Edits to a nanobody against a Pseudonocardia MmcQ/YjbR family DNA-binding protein

The target, an MmcQ/YjbR family protein from Pseudonocardia: MAVIEDVRPLGAGLERSYQVYVRGRLKFRVKQIVYVAFSLDESVMGFAFPKEERAALVASEPHKFQMPSASDMRFNWVHADLAALDPTEARELVVDAWRMVVPKKLCRAYNLTHPNGPG

The starting nanobody (VHH): QVQLVETGGGLVQAGGSLRLSCAASGSLSSVDNVGWFRQAPGKEREFVATITWSGGNAYYADSVKGRFTISRDNGKNMVYLQMHSLKPEDTAIYYCAARRRGQRMWSPPNAYWGQGTQVTVSS

Predicted starting complex, target first:
């Protein structure tokens, strides 16, 4: 069972990443791109994920993942219920979302220092 | 490294059937899922069906449920997409992809991709 505290440090710790609150909701950004956002009650994590592939993710694990709201369907975005995730899985999803918004050079540098993932 | 070669595409009338084949070779222990995606001209690539490499669990896009079946032939390293009740909207290039173990995304380098096979459904 994952909680926001399992992933919160990544929002400031990943290269070029910073945290911001918008109307009480925590978001992780690189430049002006939000790649992770949390619901106000912190139970749902929205994260960057390719929109062409998210249906496959949701279909395979519907207890963990859900399609985004109708207004967000046009973005590379998907939702997860944090309580349905292991903490390691939650961290992996955050790092994968971050990889979508940074240059490949940073992804390679991260992989060299984290051969077994974020832990 | 994994190589994927698609065959079985062609021209078929609406209501017809086709069976697509994907021959996989190389380091197959490094992949956990194989799937079919399709792309029509001017549209984004979309998920069609996936199957787990072991266990054979299949998942389908809503637009193809009940009409398409994905399957795997153990021992031949083949994945098939059996298509029935084809519609003009199914016209696309169909790609086979094999996703690396531990990955959730299908974009390179997370997955290996074939070159695709054309399916054309005429009305």
């Amino acid at each position: 069972m994952a909680v926001i505290e399992d992933v919160r440090p990544l929002g400031a710790g990943l290269e070029r990443s910073y945290q911001v609150y918008v109307r009480g909701r925590l978001k992780f950004r690189v430049k002006q791109i939000v790649y992770v956002a949390f619901s106000l009650d912190e139970s749902v994590m929205g994260f960057a994920f390719p929109k062409e592939e998210r249906a496959a993710l949701v279909a395979s694990e519907p207890h963990k993942f859900q399609m985004p709201s109708a207004s967000d369907m046009r973005f590379n975005w998907v939702h997860a219920d944090l309580a349905a995730l292991d903490p390691t899985e939650a961290r992996e999803l955050v790092v994968d979302a971050w990889r979508m918004v940074v240059p490949k050079k940073l992804c390679r540098a991260y992989n060299l220092t984290h051969p077994n993932g974020p832990g | 490294q994994v190589q994927l070669v698609e065959t079985g595409g062609g021209l078929v009338q609406a209501g017809g059937s086709l069976r697509l084949s994907c021959a996989a070779s190389g380091s197959l222990s490094s992949v956990d899922n194989v799937g079919w995606f399709r792309q029509a001209p001017g549209k984004e690539r979309e998920f069609v069906a996936t199957i787990t490499w072991s266990g054979g669990n299949a998942y389908y896009a809503d637009s193809v449920k009940g009409r398409f079946t994905i399957s795997r032939d153990n021992g031949k390293n083949m994945v098939y997409l059996q298509m029935h009740s084809l519609k003009p909207e199914d016209t696309a290039i169909y790609y086979c992809a094999a996703r690396r173990r531990g990955q959730r995304m299908w974009s390179p380098p997370n997955a290996y991709w074939g070159q695709g096979t054309q399916v054309t459904v005429s009305s």

The site combined hydrophobic target residues (Phe49, Pro50, Leu93, Met100) with many acidic ones (Glu52, Glu53, Glu89, Glu92, Asp96). In the binder's CDR3, Arg104 formed salt bridges with target Glu89 and Glu92, Met105 lay against target Phe49, Pro50, Asp96 and Met100, and Trp106 and Ser107 made backbone hydrogen bonds to target Glu53. Tyr59 in CDR2 covered target Ala59 and Ser60. From the framework, Phe47 rested on target Ala55 and Ala56, and Glu44 paired with target Lys51.

Numbering is sequential along each chain and follows no antibody scheme. All structures and binding outcomes here were computed, and none was measured. Each design was built from and compared with the best so far, called the reference, which at first was the starting nanobody.

1. With p.Arg104Asp and p.Trp106Arg, the nanobody was predicted to bind far worse. No reliable pose emerged, so only the old contacts offered clues. Aspartate would put a negative charge where arginine had paired with target Glu89 and Glu92, and the second edit removed the ring that had lain on target Glu53.

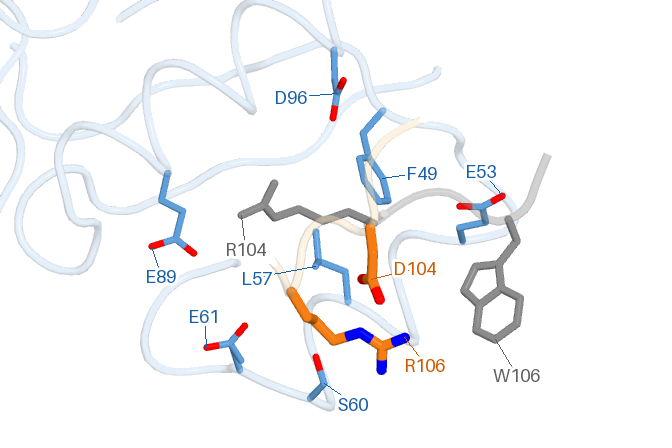
The p.Arg104Asp and p.Trp106Arg edits near target Glu53, Glu61 and Glu89, with old side chains in gray, new ones in orange and target residues in blue. In every panel, a dashed line is a polar contact in that particular model; the description keeps to bonds found in a majority of the models.

2. Combining p.Tyr59Ile and p.Met105Trp was expected to give a much weaker binder. The complex could not be modelled with confidence. A rigid indole may have been too bulky where flexible methionine had fitted against target Phe49 and Pro50, although losing the CDR2 tyrosine could also have mattered.

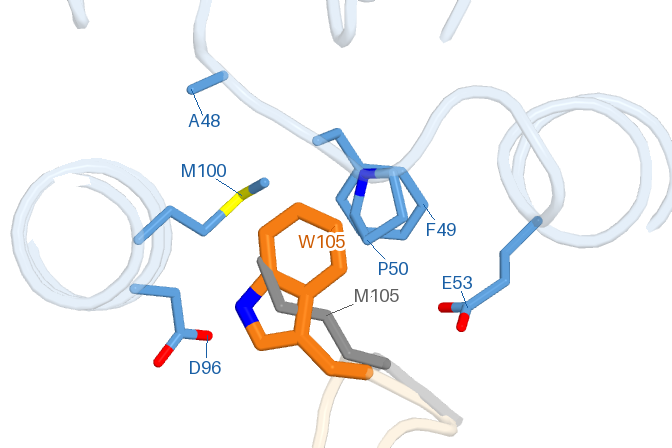
The p.Met105Trp edit laid onto the reference pose, beside target Phe49, Pro50, Asp96 and Met100.

3. The pair p.Tyr59Ser and p.Trp106Arg was predicted to be very harmful. It removed the aromatic rings that had covered target Ala59, Ser60 and Glu53, and the binder's placement became uncertain. Arginine might seem a natural partner for target Glu53, but neither design carrying it at 106 supported that idea.

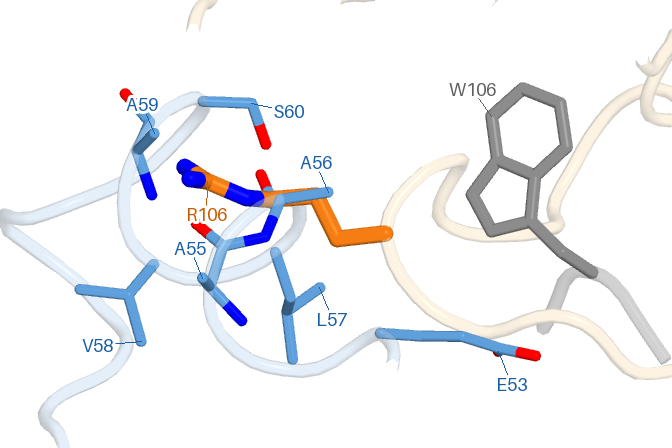
The p.Trp106Arg edit superimposed on the reference pose, with target Glu53, Ala56 and Leu57.

4. A design carrying p.Tyr59Asn and p.Arg104Ile was predicted to bind much worse. Its new contacts could not be established. Isoleucine could in principle suit target Leu93, but it had no charge to replace arginine's salt bridges, while asparagine offered target Ala59 and Ser60 less surface than tyrosine.

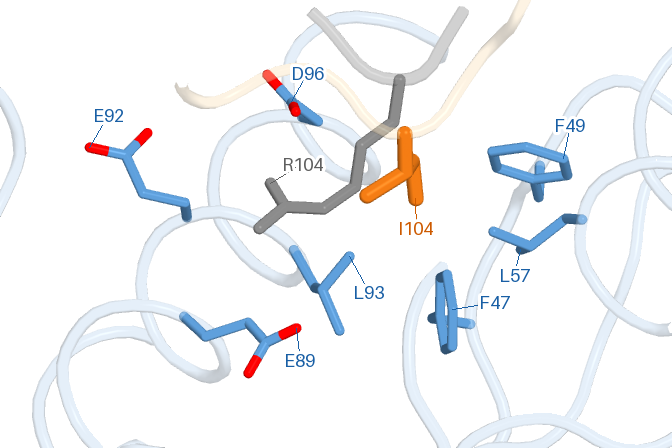
The p.Arg104Ile edit among target Phe49, Leu57, Glu89, Glu92 and Leu93.

5. Together, p.Tyr59Leu, p.Arg104Tyr and p.Ser107Glu were expected to make a far weaker binder. There was no trustworthy pose to inspect. Electrostatics was a plausible cause, since the edits removed a positive charge near target Glu89 and Glu92 and added a negative one near target Glu53.

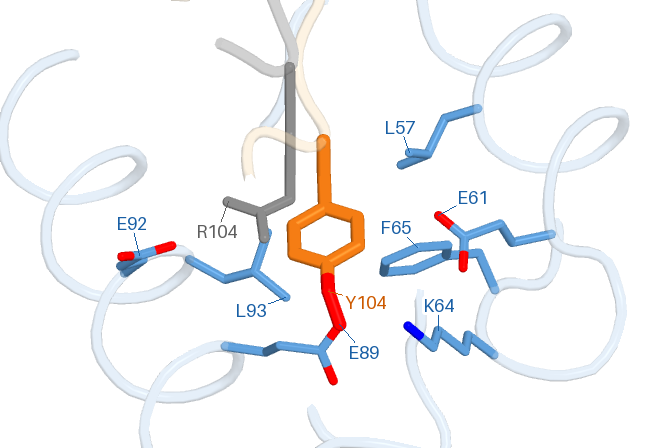
The p.Arg104Tyr edit with target Leu57, Glu61, Phe65, Glu89 and Glu92.

6. The edits p.Tyr59Leu and p.Arg104His were predicted to be harmful. Leucine still touched target Ala59 and Ser60. Histidine nestled against target Leu57, Phe65, Glu89 and Leu93 and hydrogen-bonded to Glu89, but the salt bridges were gone. Elsewhere, binder Ser107 lost its backbone bond to target Glu53, and binder Glu44 and Phe47 lost their packing against target Glu52 and Ala55, respectively. The new packing apparently did not make up for these losses.

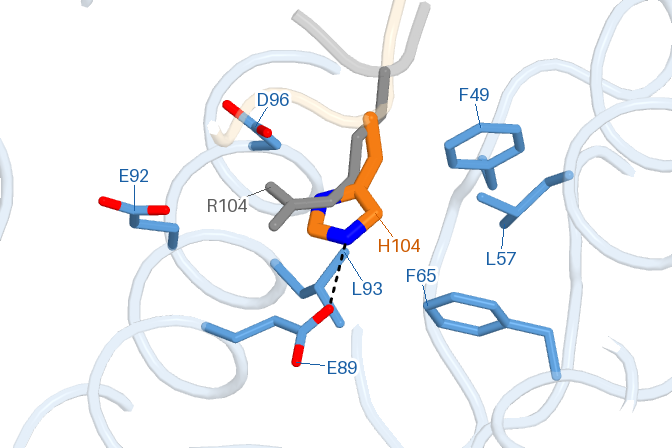
The p.Arg104His edit beside target Leu57, Phe65, Glu89 and Leu93.

7. After p.Arg104Pro, p.Met105Leu and p.Ser107Pro, predicted binding was far worse. No convincing complex was obtained. Proline restricts the backbone and lacks an amide hydrogen, so these edits may have distorted the stretch of CDR3 that bonded to target Glu53, besides removing the charge at 104.

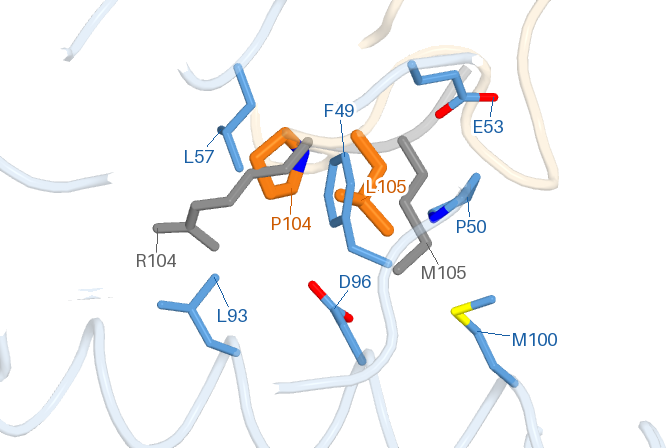
The p.Arg104Pro and p.Met105Leu edits laid onto the reference pose, near target Phe49, Pro50, Glu53 and Leu93.

8. Introducing p.Tyr59His and p.Trp106Met was expected to yield a much weaker binder. The pose was too uncertain to read. Both edits shrank large aromatic side chains, which may have reduced coverage of target Ala59, Ser60 and Glu53.

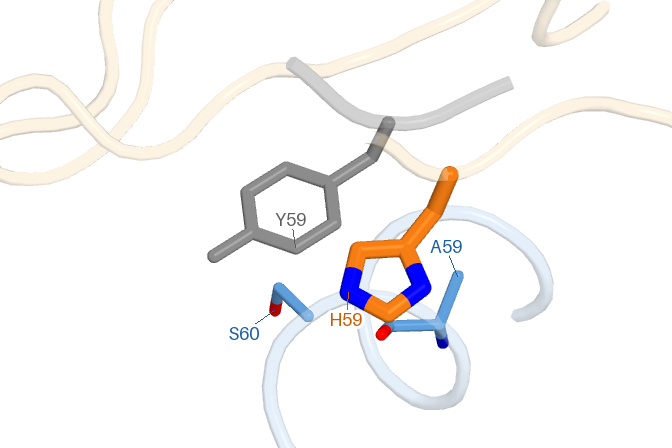
The p.Tyr59His edit next to target Ala59 and Ser60.

9. With p.Met105Leu and p.Trp106Phe, the design was predicted to bind worse. Even these conservative swaps left no dependable pose. Branched leucine may have fitted target Phe49 and Pro50 less well than methionine, or phenylalanine may have covered less of target Glu53. The starting nanobody remained the reference.

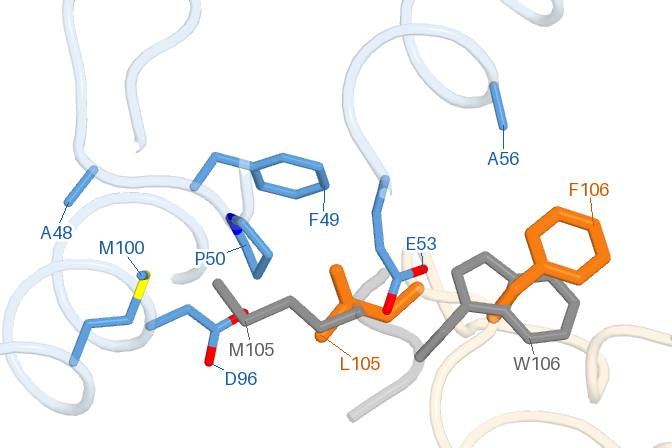
The p.Met105Leu and p.Trp106Phe edits with target Phe49, Pro50, Glu53 and Met100.

10. A design carrying p.Tyr59Gln and p.Ser107Lys was predicted to bind better. Glutamine kept the contact with target Ala59 and Ser60. Lysine preserved the backbone bond to target Glu53 while adding packing against target Pro50 and a salt bridge to target Glu52. A positive charge beside this acidic loop was a reasonable explanation, though the edits were not tested separately. Both were carried into the new reference.

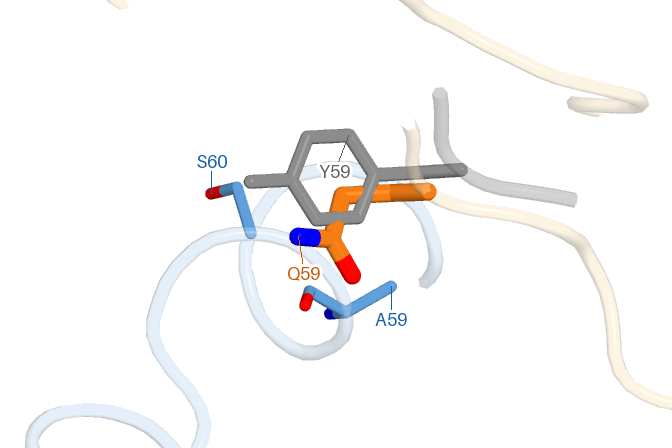
The p.Tyr59Gln edit next to target Ala59 and Ser60.

11. The pair p.Gln59His and p.Met105Asn was predicted to be very harmful. The binder could no longer be placed reliably. Asparagine may have been too short to reach target Phe49 and Pro50 as methionine had, but histidine at 59 had also appeared in design 8 and could have shared the blame.

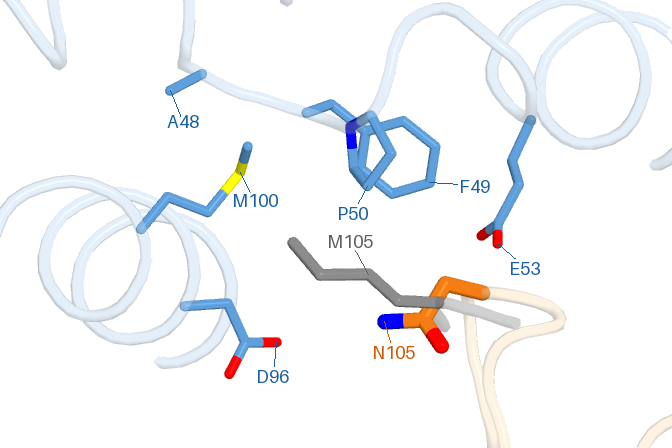
The p.Met105Asn edit near target Phe49, Pro50, Asp96 and Met100.

12. Combining p.Gln59Tyr and p.Met105Gln was expected to give a stronger binder. Tyrosine returned to its place on target Ala59 and Ser60. Glutamine at 105 held on to target Phe49 and Pro50 but gave up Asp96 and Met100, and binder Arg104 regained packing against target Glu89. Being unbranched and close to methionine in length, glutamine may have kept the useful reach while better suiting the polar surroundings, though the restored tyrosine could equally have contributed. This design became the reference.

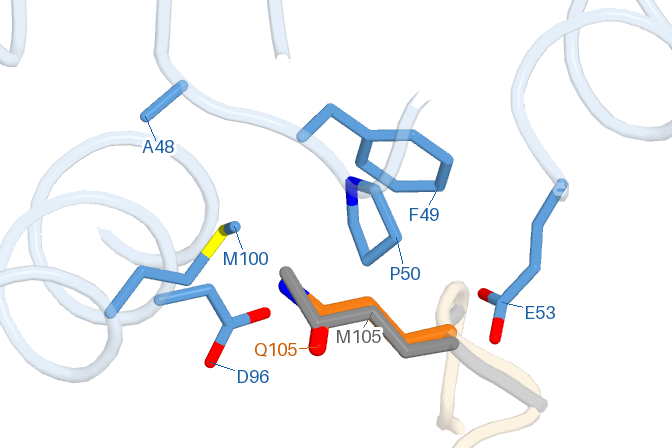
The p.Met105Gln edit near target Phe49, Pro50, Asp96 and Met100.

13. Together, p.Asn33Ser, p.Arg104Lys and p.Lys107Ser were predicted to be helpful. Arginine at 104 had touched target Leu57 and Glu89 and bridged to Glu89 and Glu92. Lysine bridged to target Glu61 and Glu89 and extended the packing to target Phe49, Phe65 and Leu93, despite lying near the like charge of target Lys64. Its slim chain probably fitted this hydrophobic patch well. Serine at 107 kept the backbone bond to target Glu53 and gave up contact with Pro50; the bridge to target Glu52 was already absent in design 12. Position 33 in CDR1 made no stable contact before or after, so its role was unexplained. All three edits entered the reference.

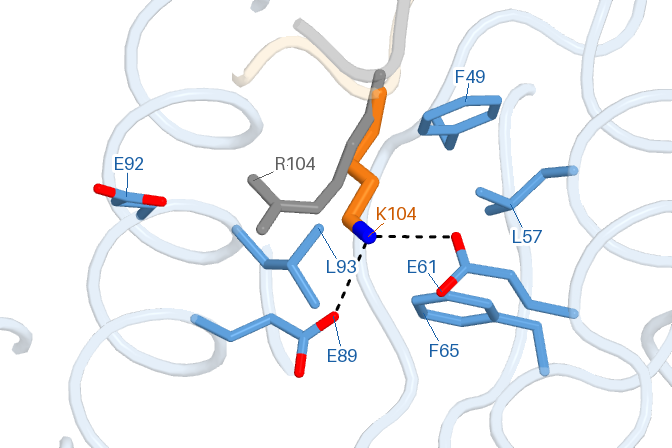
The p.Arg104Lys edit among target Phe49, Leu57, Glu61, Phe65, Glu89 and Leu93.

14. With p.Gly102Lys and p.Lys104Arg, the nanobody was predicted to bind worse. Glycine at 102 had grazed target Glu92, and lysine there found no lasting partner. Arginine at 104 recovered the bridge to target Glu92 but lost the one to Glu61, along with packing against target Phe49 and Phe65. This supported a preference for lysine at 104 without isolating it.

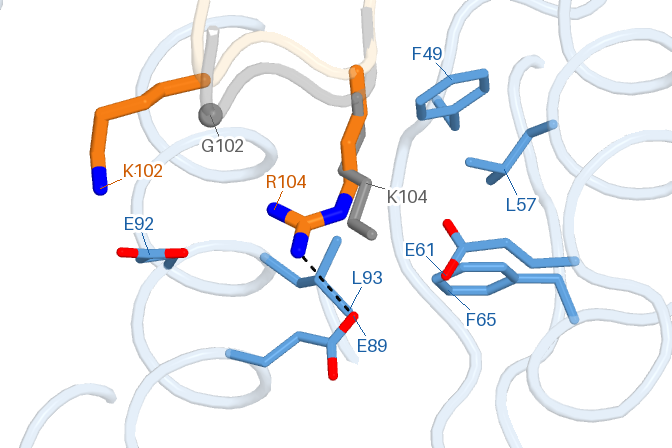
The p.Lys104Arg and p.Gly102Lys edits with target Glu61, Phe65, Glu89 and Glu92.

15. Introducing p.Gly102His and p.Gln105Ala was expected to produce a far weaker binder. Histidine gained a hydrogen bond to target Glu92, but alanine touched target Glu53 in place of Phe49 and Pro50. Binder Thr50, Tyr59 and Arg99 picked up contacts with target Ser60, Pro62 and Glu61, respectively, while binder Glu44 lost its salt bridge to target Lys51 and its contact with Glu52. Letting go of that part of the target loop seemingly outweighed the gains.

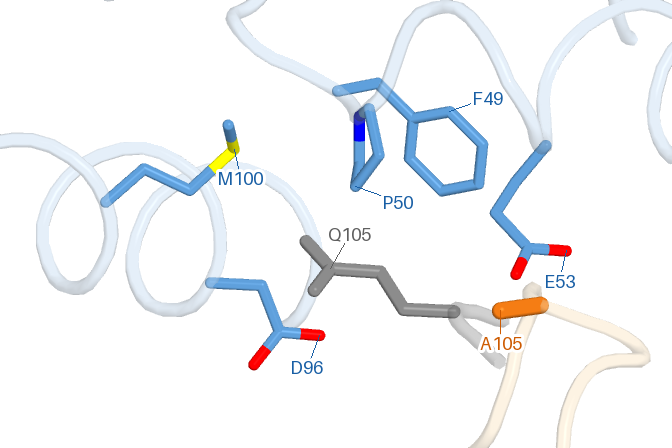
The p.Gln105Ala edit beside target Phe49, Pro50 and Glu53.

16. The edits p.Tyr59Trp and p.Gly102Arg were predicted to be very harmful. Tryptophan still lay on target Ala59 and Ser60, and arginine, like glycine, only brushed target Glu92. However, the binder shifted, separating its Lys104 from target Phe65 and its Phe47 from target Ala59, and its Glu44 no longer packed against target Glu52. Extra bulk at either edited position may have caused the move.

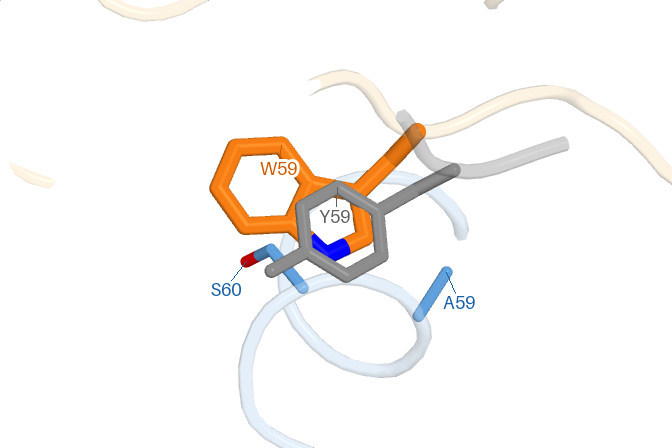
The p.Tyr59Trp edit next to target Ala59 and Ser60.

The best overall was design 13, which was predicted to bind far better than the start and had a confidently modelled interface. Its net edits were p.Asn33Ser, p.Arg104Lys and p.Met105Gln, since positions 59 and 107 had returned to their original residues.

Its sequence: QVQLVETGGGLVQAGGSLRLSCAASGSLSSVDSVGWFRQAPGKEREFVATITWSGGNAYYADSVKGRFTISRDNGKNMVYLQMHSLKPEDTAIYYCAARRRGQKQWSPPNAYWGQGTQVTVSS

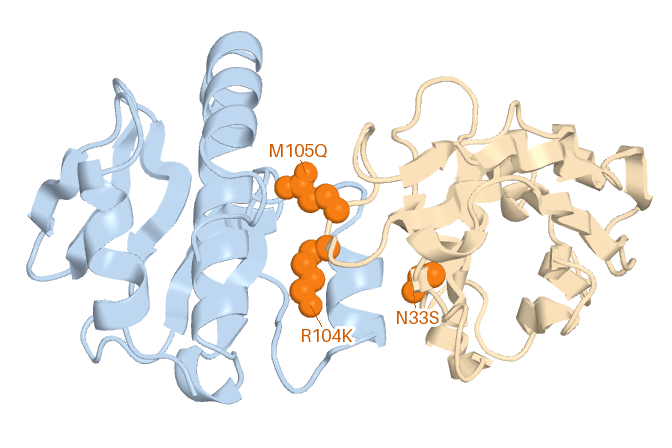
The whole final complex, with the target in pale blue, the binder in pale orange and side chains that differ from the start as orange spheres.

Because edits always came in groups, the preferences at single positions are inferences. The predictions favored an interface centered on binder residues 104 to 107. At 104 they favored a long, positive side chain, especially lysine, which lay along target Phe49, Leu57, Phe65 and Leu93 while reaching Glu61 and Glu89. At 105 they favored glutamine or methionine, unbranched and long enough to meet target Phe49 and Pro50. Tryptophan at 106, followed by serine or lysine, kept the backbone bonds to target Glu53. Around this core, tyrosine or glutamine at 59 and binder Phe47 covered the small residues of a target helix, while binder Glu44 and Arg45 paired with target Lys51 and Glu53.

The predictions disfavored designs with an uncharged or acidic residue at 104, a shorter, branched or much bulkier one at 105, a replacement for Trp106, or glutamate or proline at 107. Designs that enlarged binder Gly102 or put other residues at 59 also fared worse. Although the site was acidic, added positive charge accompanied a predicted gain only where it found a salt-bridge partner.